Mutating a minibinder against a DUF4404 family protein

The target is a DUF4404 family protein from a Spirochaetales bacterium, possibly a single domain of it.

Target sequence: MIQNSLIQNTIHDLEAKIQTSENLSVAQRADLLILVKSLSSEVEQLAVTHQEDAGSIADFAQVTTKQVLRTQQNPALLKASVNALETSVEKFEASHPSLTQAVNTFCNYLSGMGI

Starting binder: SREEERMKELKRRLRRLIREYRRYLRRYRRVKRRARKGPTEEDAEELIELAIIMQIIFLEILKAVIEIL

The predicted pose of the binder on its target:
Amino acid sequence: MIQNSLIQNTIHDLEAKIQTSENLSVAQRADLLILVKSLSSEVEQLAVTHQEDAGSIADFAQVTTKQVLRTQQNPALLKASVNALETSVEKFEASHPSLTQAVNTFCNYLSGMGI
Amino acid sequence: SREEERMKELKRRLRRLIREYRRYLRRYRRVKRRARKGPTEEDAEELIELAIIMQIIFLEILKAVIEIL
């Protein structure tokens, strides 16, 4: 998936910009660096923690969607696929609540800066 | 000046992106709660779509902040 490496590279670009920008107060630079490092950590944690699962979450969702569309042919397989999707969603949620919270905190800070 | 006008446009874009991210996040959380009770095909499709949209918006937020700073 291109999303993790692209996002990580963009976070690194943002971190570099925060370090060099002349448009930030000392306090704003410090706060933004903390928040951006948190974002980078959460994205890296997602890649490490779910390398075995993250690649398969999209695959599970795609397979489950196809199996649900074929409900008439395999009722027992449908139930198993829905249960597997529920489990994959719960694992995804356990991994991603921290990232979505970090993104929301970052956005709150940006709004508070008067942007 | 043209630079001041462009900066105002970038800031308006960033504010719009933040609002959209929060809107999709609320919807994502709502569908997630519903899916815990008993996920459906609609739930699975909606969660995947919302996750993709949120990732796209997040990337655009990062890019906009880079341009503003």

All structures here are modeled, so every effect on binding is a prediction rather than a measurement.

1. Mutations E41P, I52D and Q55E alter the binder's second helix. Glu41 grazes target Thr65, Gln55 grazes target Gln3, and Ile52 has no stable partner. Does this mutant show enhanced affinity over the starting design? Prediction: Yes, enhanced, and it becomes the current lead. Pro41 nestles against target Ala61, Thr64 and Leu85, while Asp52 and Glu55 brush target Met1 and His50. Proline's nonpolar ring plausibly suits its patch, though the three mutations share the credit.

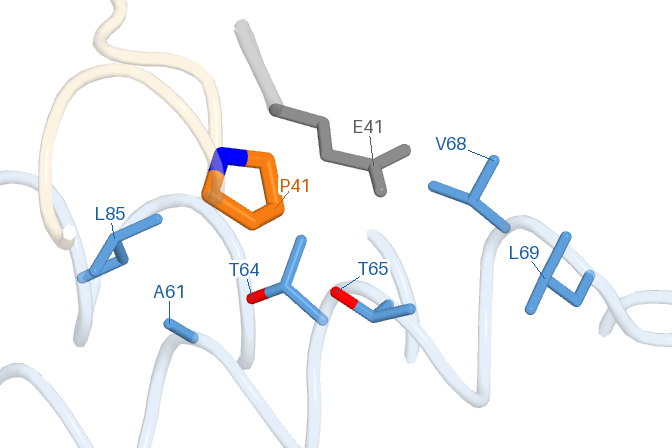
E41P near target Ala61, Thr64 and Leu85, with the old side chain gray, the new one orange and target residues blue. Dashes in these pictures mark polar contacts in a single prediction; only those that persist from model to model count as bonds in the text.

2. Binder Lys32, in the first helix, rests on target Glu93, and Asp52 skims target Met1 and His50. Does K32R with D52I gain or lose affinity compared with the current lead? Prediction: It loses affinity. Arg32 keeps the same partner, and Ile52 leans on Met1. These contacts do not explain the drop.

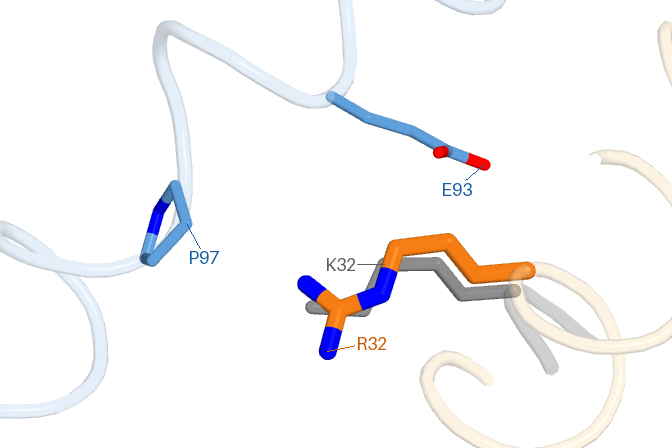
K32R beside target Glu93 and Pro97.

3. Besides Asp52's light contacts, binder Leu62 meets target Thr10, Ile11 and Phe106. The binder's terminal Leu69 lies against target Lys17, Ile18 and Leu24, its backbone hydrogen-bonding to Ser21 and Asn23. Are D52S, L62I and L69F worth making? Prediction: Probably not; binding falls sharply. Ser52 has no lasting contact, and Ile62 trades target Phe106 for Leu14. Phe69 reaches target Leu32 and Met113 but loses both backbone bonds. Its ring may displace the binder's tip, though no mutation is tested alone.

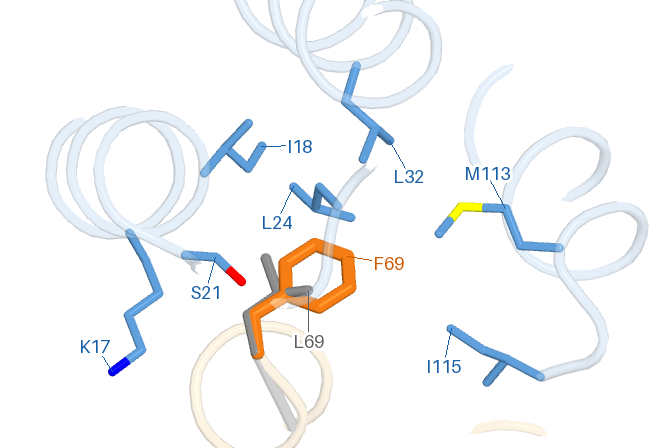
L69F among target Lys17, Ile18, Leu24, Leu32 and Met113.

4. Pro39, in the binder's connecting loop, sits on target Glu86 and Val89, and binder Ile56 touches target Ile2. Do P39I and I56E compromise recognition of the target? Prediction: No, recognition improves, and this mutant becomes the current lead. Ile39 adds target Leu85, while Glu56 still touches Ile2. Binder Tyr28 gains a hydrogen bond and Lys32 a salt bridge, both to target Glu93, and Asp52 bonds to the backbone of target Met1. Fuller hydrophobic coverage by the loop may contribute, but either mutation could be responsible.

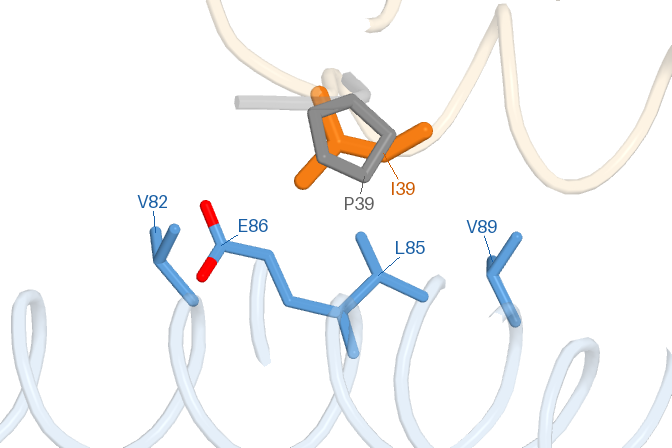
P39I beside target Leu85, Glu86 and Val89.

5. Arg22, in the binder's first helix, hydrogen-bonds to target Asn108. How would R22Q change engagement with the target? Prediction: It strengthens engagement, and the mutation is carried into the current lead. Gln22 bonds to both target Asn104 and Asn108, and binder Glu55 gains a bond to the backbone of target Ile2. An amide can both donate and accept hydrogen bonds, which likely suits the two asparagines.

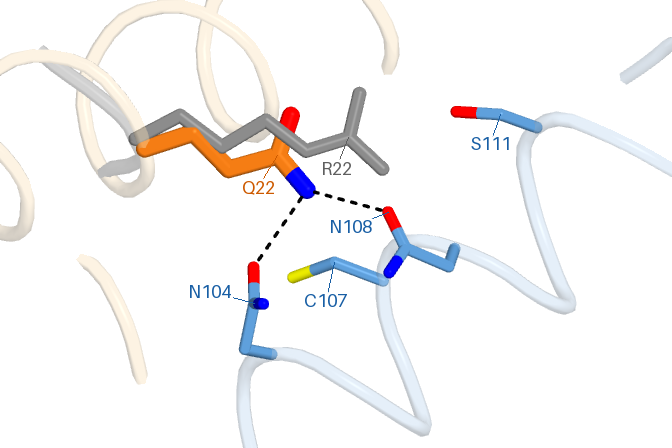
R22Q beside target Asn104 and Asn108.

6. Binder Tyr28 hydrogen-bonds to target Glu93, and Leu69 occupies its site by target Lys17, Ile18 and Leu24. After Y28H and L69Q, how well does the binder bind? Prediction: Probably far less well than the current lead. His28 only grazes target Glu90, and Gln69 bonds to target Lys66, far along the chain from its former partners. Losing both attachments seems to shift the binder's pose.

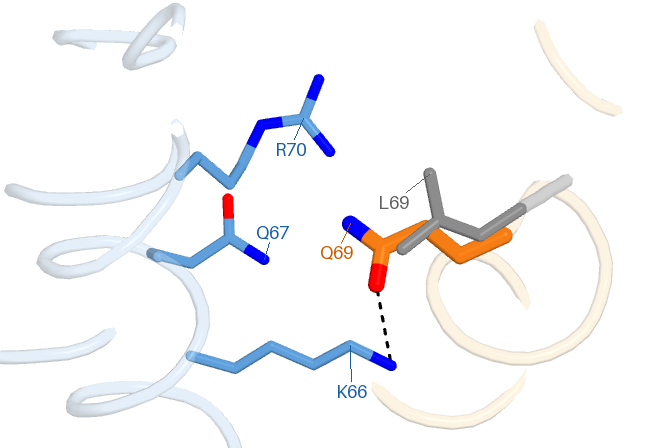
L69Q near target Lys66, Gln67 and Arg70, with the old binder laid onto the new pose.

7. Mutations P41A, V65T and L69M affect the binder's terminal leucine, its Pro41 on target Ala61, Thr64 and Leu85, and its Val65 on target Leu14 and Leu110. Does this mutant show enhanced affinity over the current lead? Prediction: No, diminished. Ala41 loses Leu85, Thr65 puts a hydroxyl against the two leucines, and Met69 gives up target Ile18 and its backbone bonds. Any of these could account for the decline.

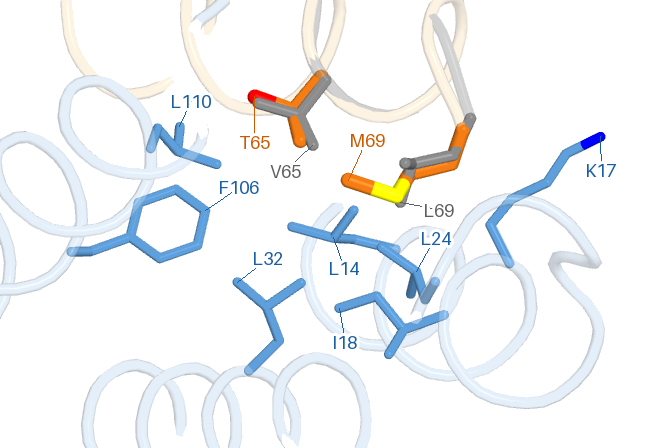
L69M and V65T near target Leu14, Lys17, Leu24 and Leu110.

8. Along the binder's second helix, Ala44 touches target Leu85, Ile48 meets target Ala54, Ile57, Ala58 and Phe92, and Leu59 covers target Ile2, Leu6 and Thr10. Does combining A44Y, I48L and L59Q gain or lose affinity? Prediction: It loses a great deal against the current lead. Tyr44 makes new contacts, including a bond to the backbone of target Ile57, but Leu48 has no stable partner and Gln59 keeps only Thr10. The bulky tyrosine may pry the helix away, while glutamine is probably a poor cover for nonpolar residues.

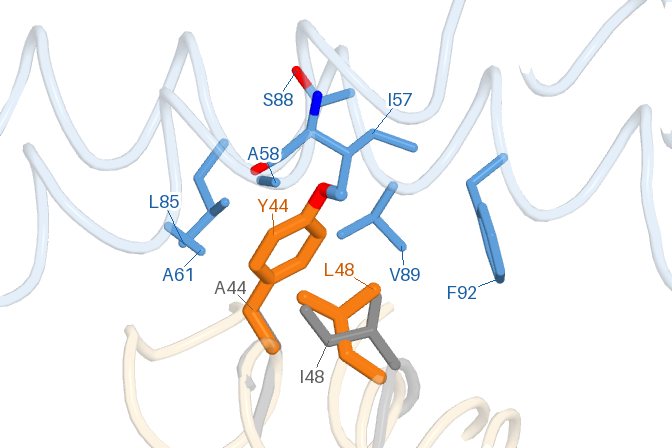
A44Y and I48L near target Ile57, Ala61, Leu85, Val89 and Phe92.

9. Y28F removes the hydroxyl from binder Tyr28, which hydrogen-bonds to target Glu93. Is it worth making? Prediction: Probably not; binding falls steeply. Phe28 settles on target Phe92, while binder Ile48 loses that residue and target Ala54. With only one oxygen removed, the likely lesson is that the hydroxyl's bond helps hold this region in place.

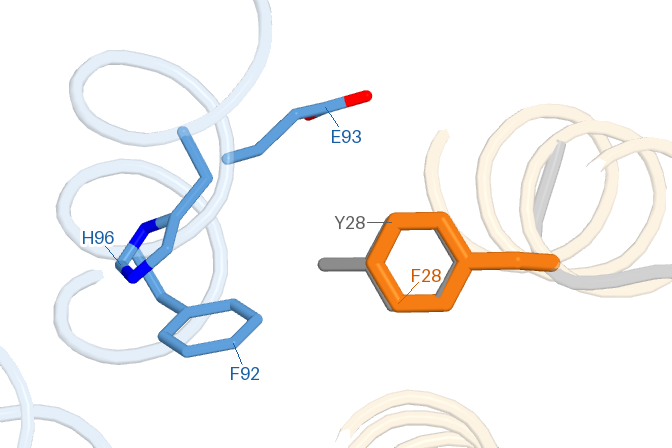
Y28F beside target Phe92, Glu93 and His96.

10. Binder Leu14 and Arg15 rest on the target's terminal Ile115, and binder Glu55 hydrogen-bonds to target His50 and the Ile2 backbone. Do L14F, R15Y and E55K compromise recognition? Prediction: Yes, severely. Both aromatics retain Ile115, and Phe14 adds target Leu110, but binder Ile18 loses Leu110 and Gln22 loses target Asn108. Lys55 bonds to target Asn4 in place of His50. Crowding along the first helix and the charge reversal are both plausible causes.

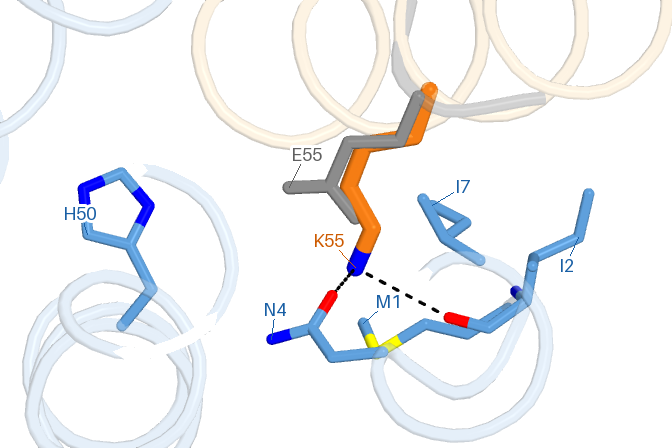
E55K near target Ile2, Asn4, Ile7 and His50.

11. Binder Glu45 touches target Ala61, Ala51 touches target Phe92, and Leu59 covers target Ile2, Leu6 and Thr10. How would E45Q, A51M and L59F change engagement? Prediction: They leave it essentially unchanged, and the current lead stays. Gln45 keeps Ala61, Met51 adds target His96 and Thr100, and Phe59 adds target Ile7, while binder Glu55 loses its bond to the Ile2 backbone. There seems to be room for larger hydrophobic residues here, without a net reward.

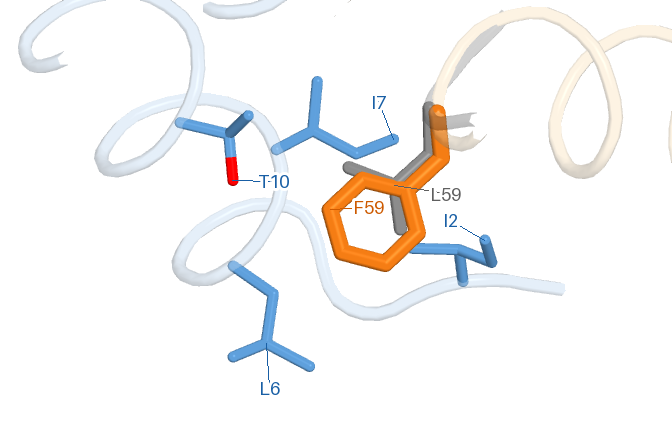
L59F against target Ile2, Leu6, Ile7 and Thr10.

12. Binder Arg29 hydrogen-bonds to target Gln101, and Leu62 lies on target Thr10 and Ile11. After R29A and L62M, how well does the binder bind? Prediction: Probably about as well as before, so neither mutation is kept. Ala29 loses contact, while Met62 keeps both partners and adds target Leu14. Flexible, nonpolar methionine appears to be a fair substitute for leucine here.

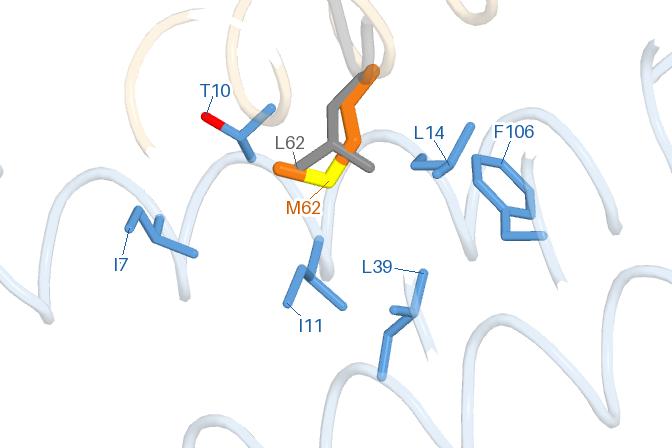
L62M beside target Thr10, Ile11 and Leu14.

13. Binder Leu69 sits against target Lys17, Ile18 and Leu24, with backbone bonds to Ser21 and Asn23. Does L69H alone show enhanced affinity over the current lead? Prediction: No, greatly diminished. The mutant cannot be placed reliably on the target, so its contacts are unknown. A rigid, polar ring may fit this site poorly.

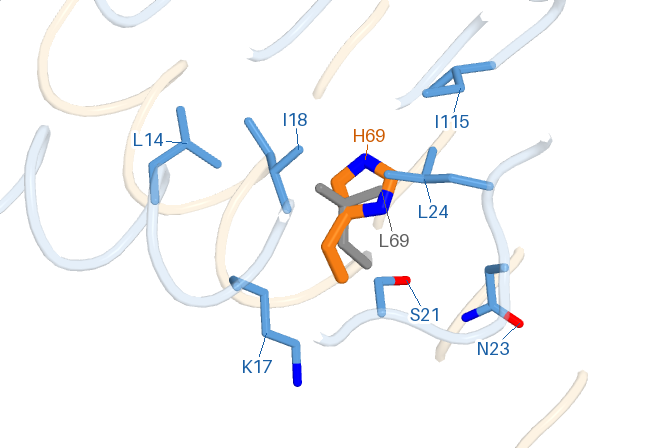
L69H near target Lys17, Ile18, Ser21 and Leu24, with the mutant laid onto the earlier design's pose.

14. R29H replaces the first-helix arginine that bonds to target Gln101. Does the binder gain or lose affinity? Prediction: Neither; affinity is conserved, and the current lead stays. His29 finds no lasting partner. Together with the alanine mutant, this suggests the Gln101 bond contributes little.

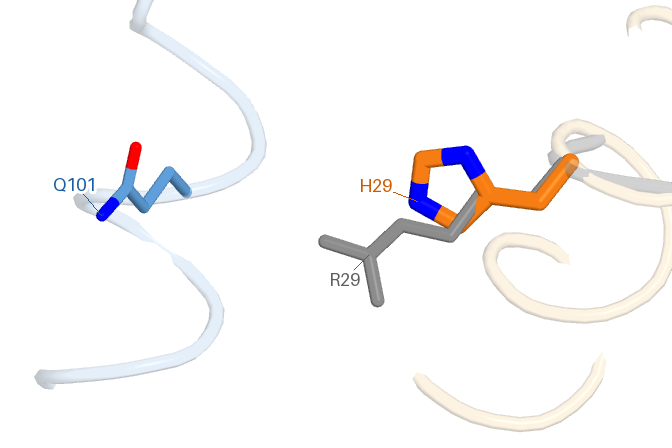
R29H near target Gln101.

15. Ile61, in the binder's second helix, only skims target Phe106, Cys107 and Leu110. Is I61F worth making? Prediction: Probably not; binding drops heavily. Phe61 presses on Phe106 and Cys107, but the binder's first helix loses packing against target Leu110 and Ile115, along with Gln22's bond to target Asn104. The ring probably acts as a wedge, so a light contact need not mean spare room.

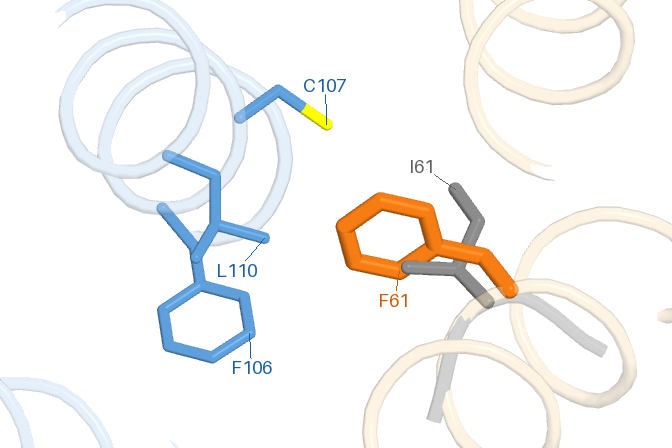
I61F against target Phe106, Cys107 and Leu110.

16. Binder Glu55 bonds to target Ile2 and His50, Phe58 nestles among target Ile7, Leu39 and Val103, and Leu62 meets target Thr10 and Ile11. Do E55D, F58R and L62F compromise recognition? Prediction: Yes, badly, and no trustworthy bound arrangement emerges. Placing arginine's charge in a hydrophobic site is a likely cause, though the shorter Asp55 and bulkier Phe62 may contribute.

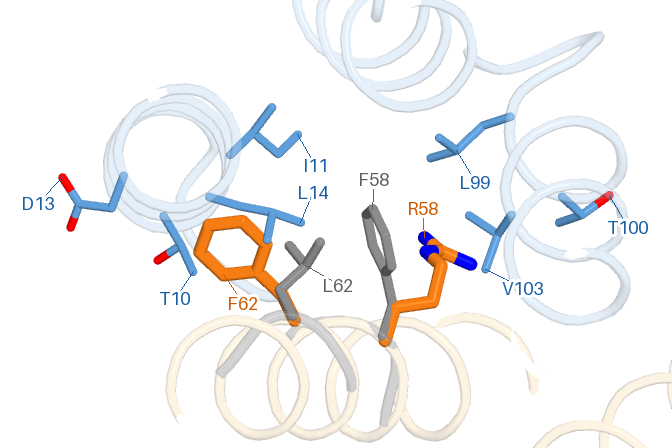
F58R and L62F near target Thr10, Ile11, Leu14 and Val103, with the mutant laid onto the earlier design's pose.

17. L69T shortens the binder's terminal side chain, which meets target Lys17, Ile18 and Leu24. How would it change engagement? Prediction: It leaves engagement about the same, and the current lead stays. Thr69 loses that packing but keeps the backbone bond to target Ser21, and binder Val65 picks up target Phe106. Leucine's packing thus seems dispensable. Mutants with Phe, Gln, Met or His here all do worse, so compactness may matter more than hydrophobicity, although only His is tested alone.

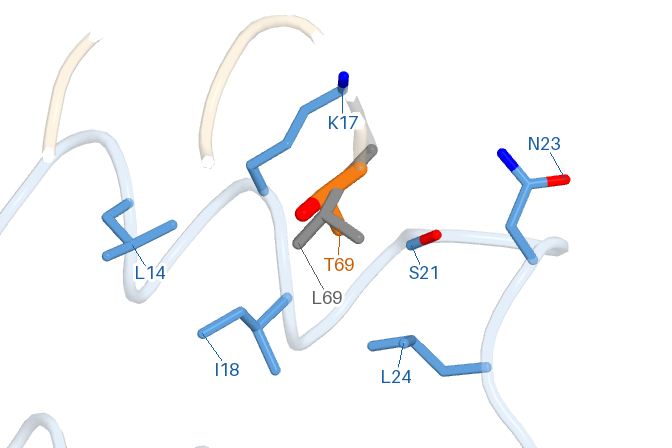
L69T near target Lys17, Ile18, Ser21 and Leu24.

The best design overall is mutant 5, which carries R22Q, P39I, E41P, I52D, Q55E and I56E and is predicted to bind far better than the starting design.

Final sequence: SREEERMKELKRRLRRLIREYQRYLRRYRRVKRRARKGITPEDAEELIELADIMEEIFLEILKAVIEIL

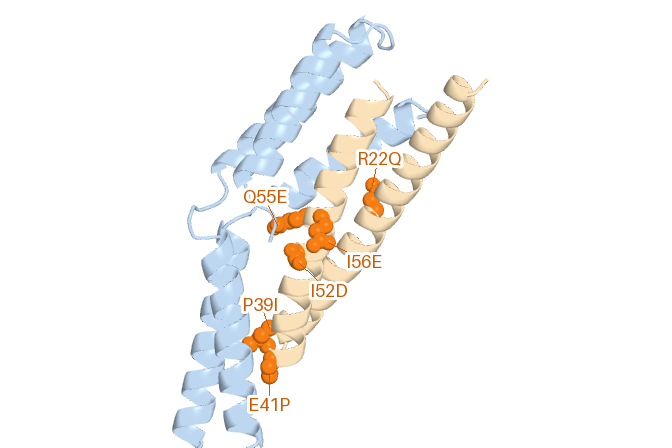
The whole final complex, with the target pale blue, the binder pale orange and side chains that differ from the start as orange spheres.

For this target, the predictions favor a close-fitting hydrophobic core. Binder Ile48 covers target Ala54, Ile57, Ala58 and Phe92, while binder Phe58 meets target Ile7, Leu39 and Val103. Nonpolar residues at binder positions 59, 62 and 65 follow the target's first helix, and binder Leu14 and Ile18 cover its C-terminal end. At the binder's loop, Ile39 and Pro41 flank target Leu85. Much of this picture rests on combined mutations, so individual roles remain inferences.

Around that core, the predictions favor specific polar partners: binder Tyr28 with its hydroxyl for target Glu93, and binder Gln22 for target Asn104 and Asn108. The best design also places Lys32 by target Glu93, and Asp52 and Glu55 by the target's N-terminus. Binder position 29 is permissive, and position 69 accepts leucine or threonine. The clearest things to avoid are phenylalanine at 28 or 61 and histidine at 69. Combined mutants also caution against a charge at 58, a polar residue at 59 and extra bulk at 44.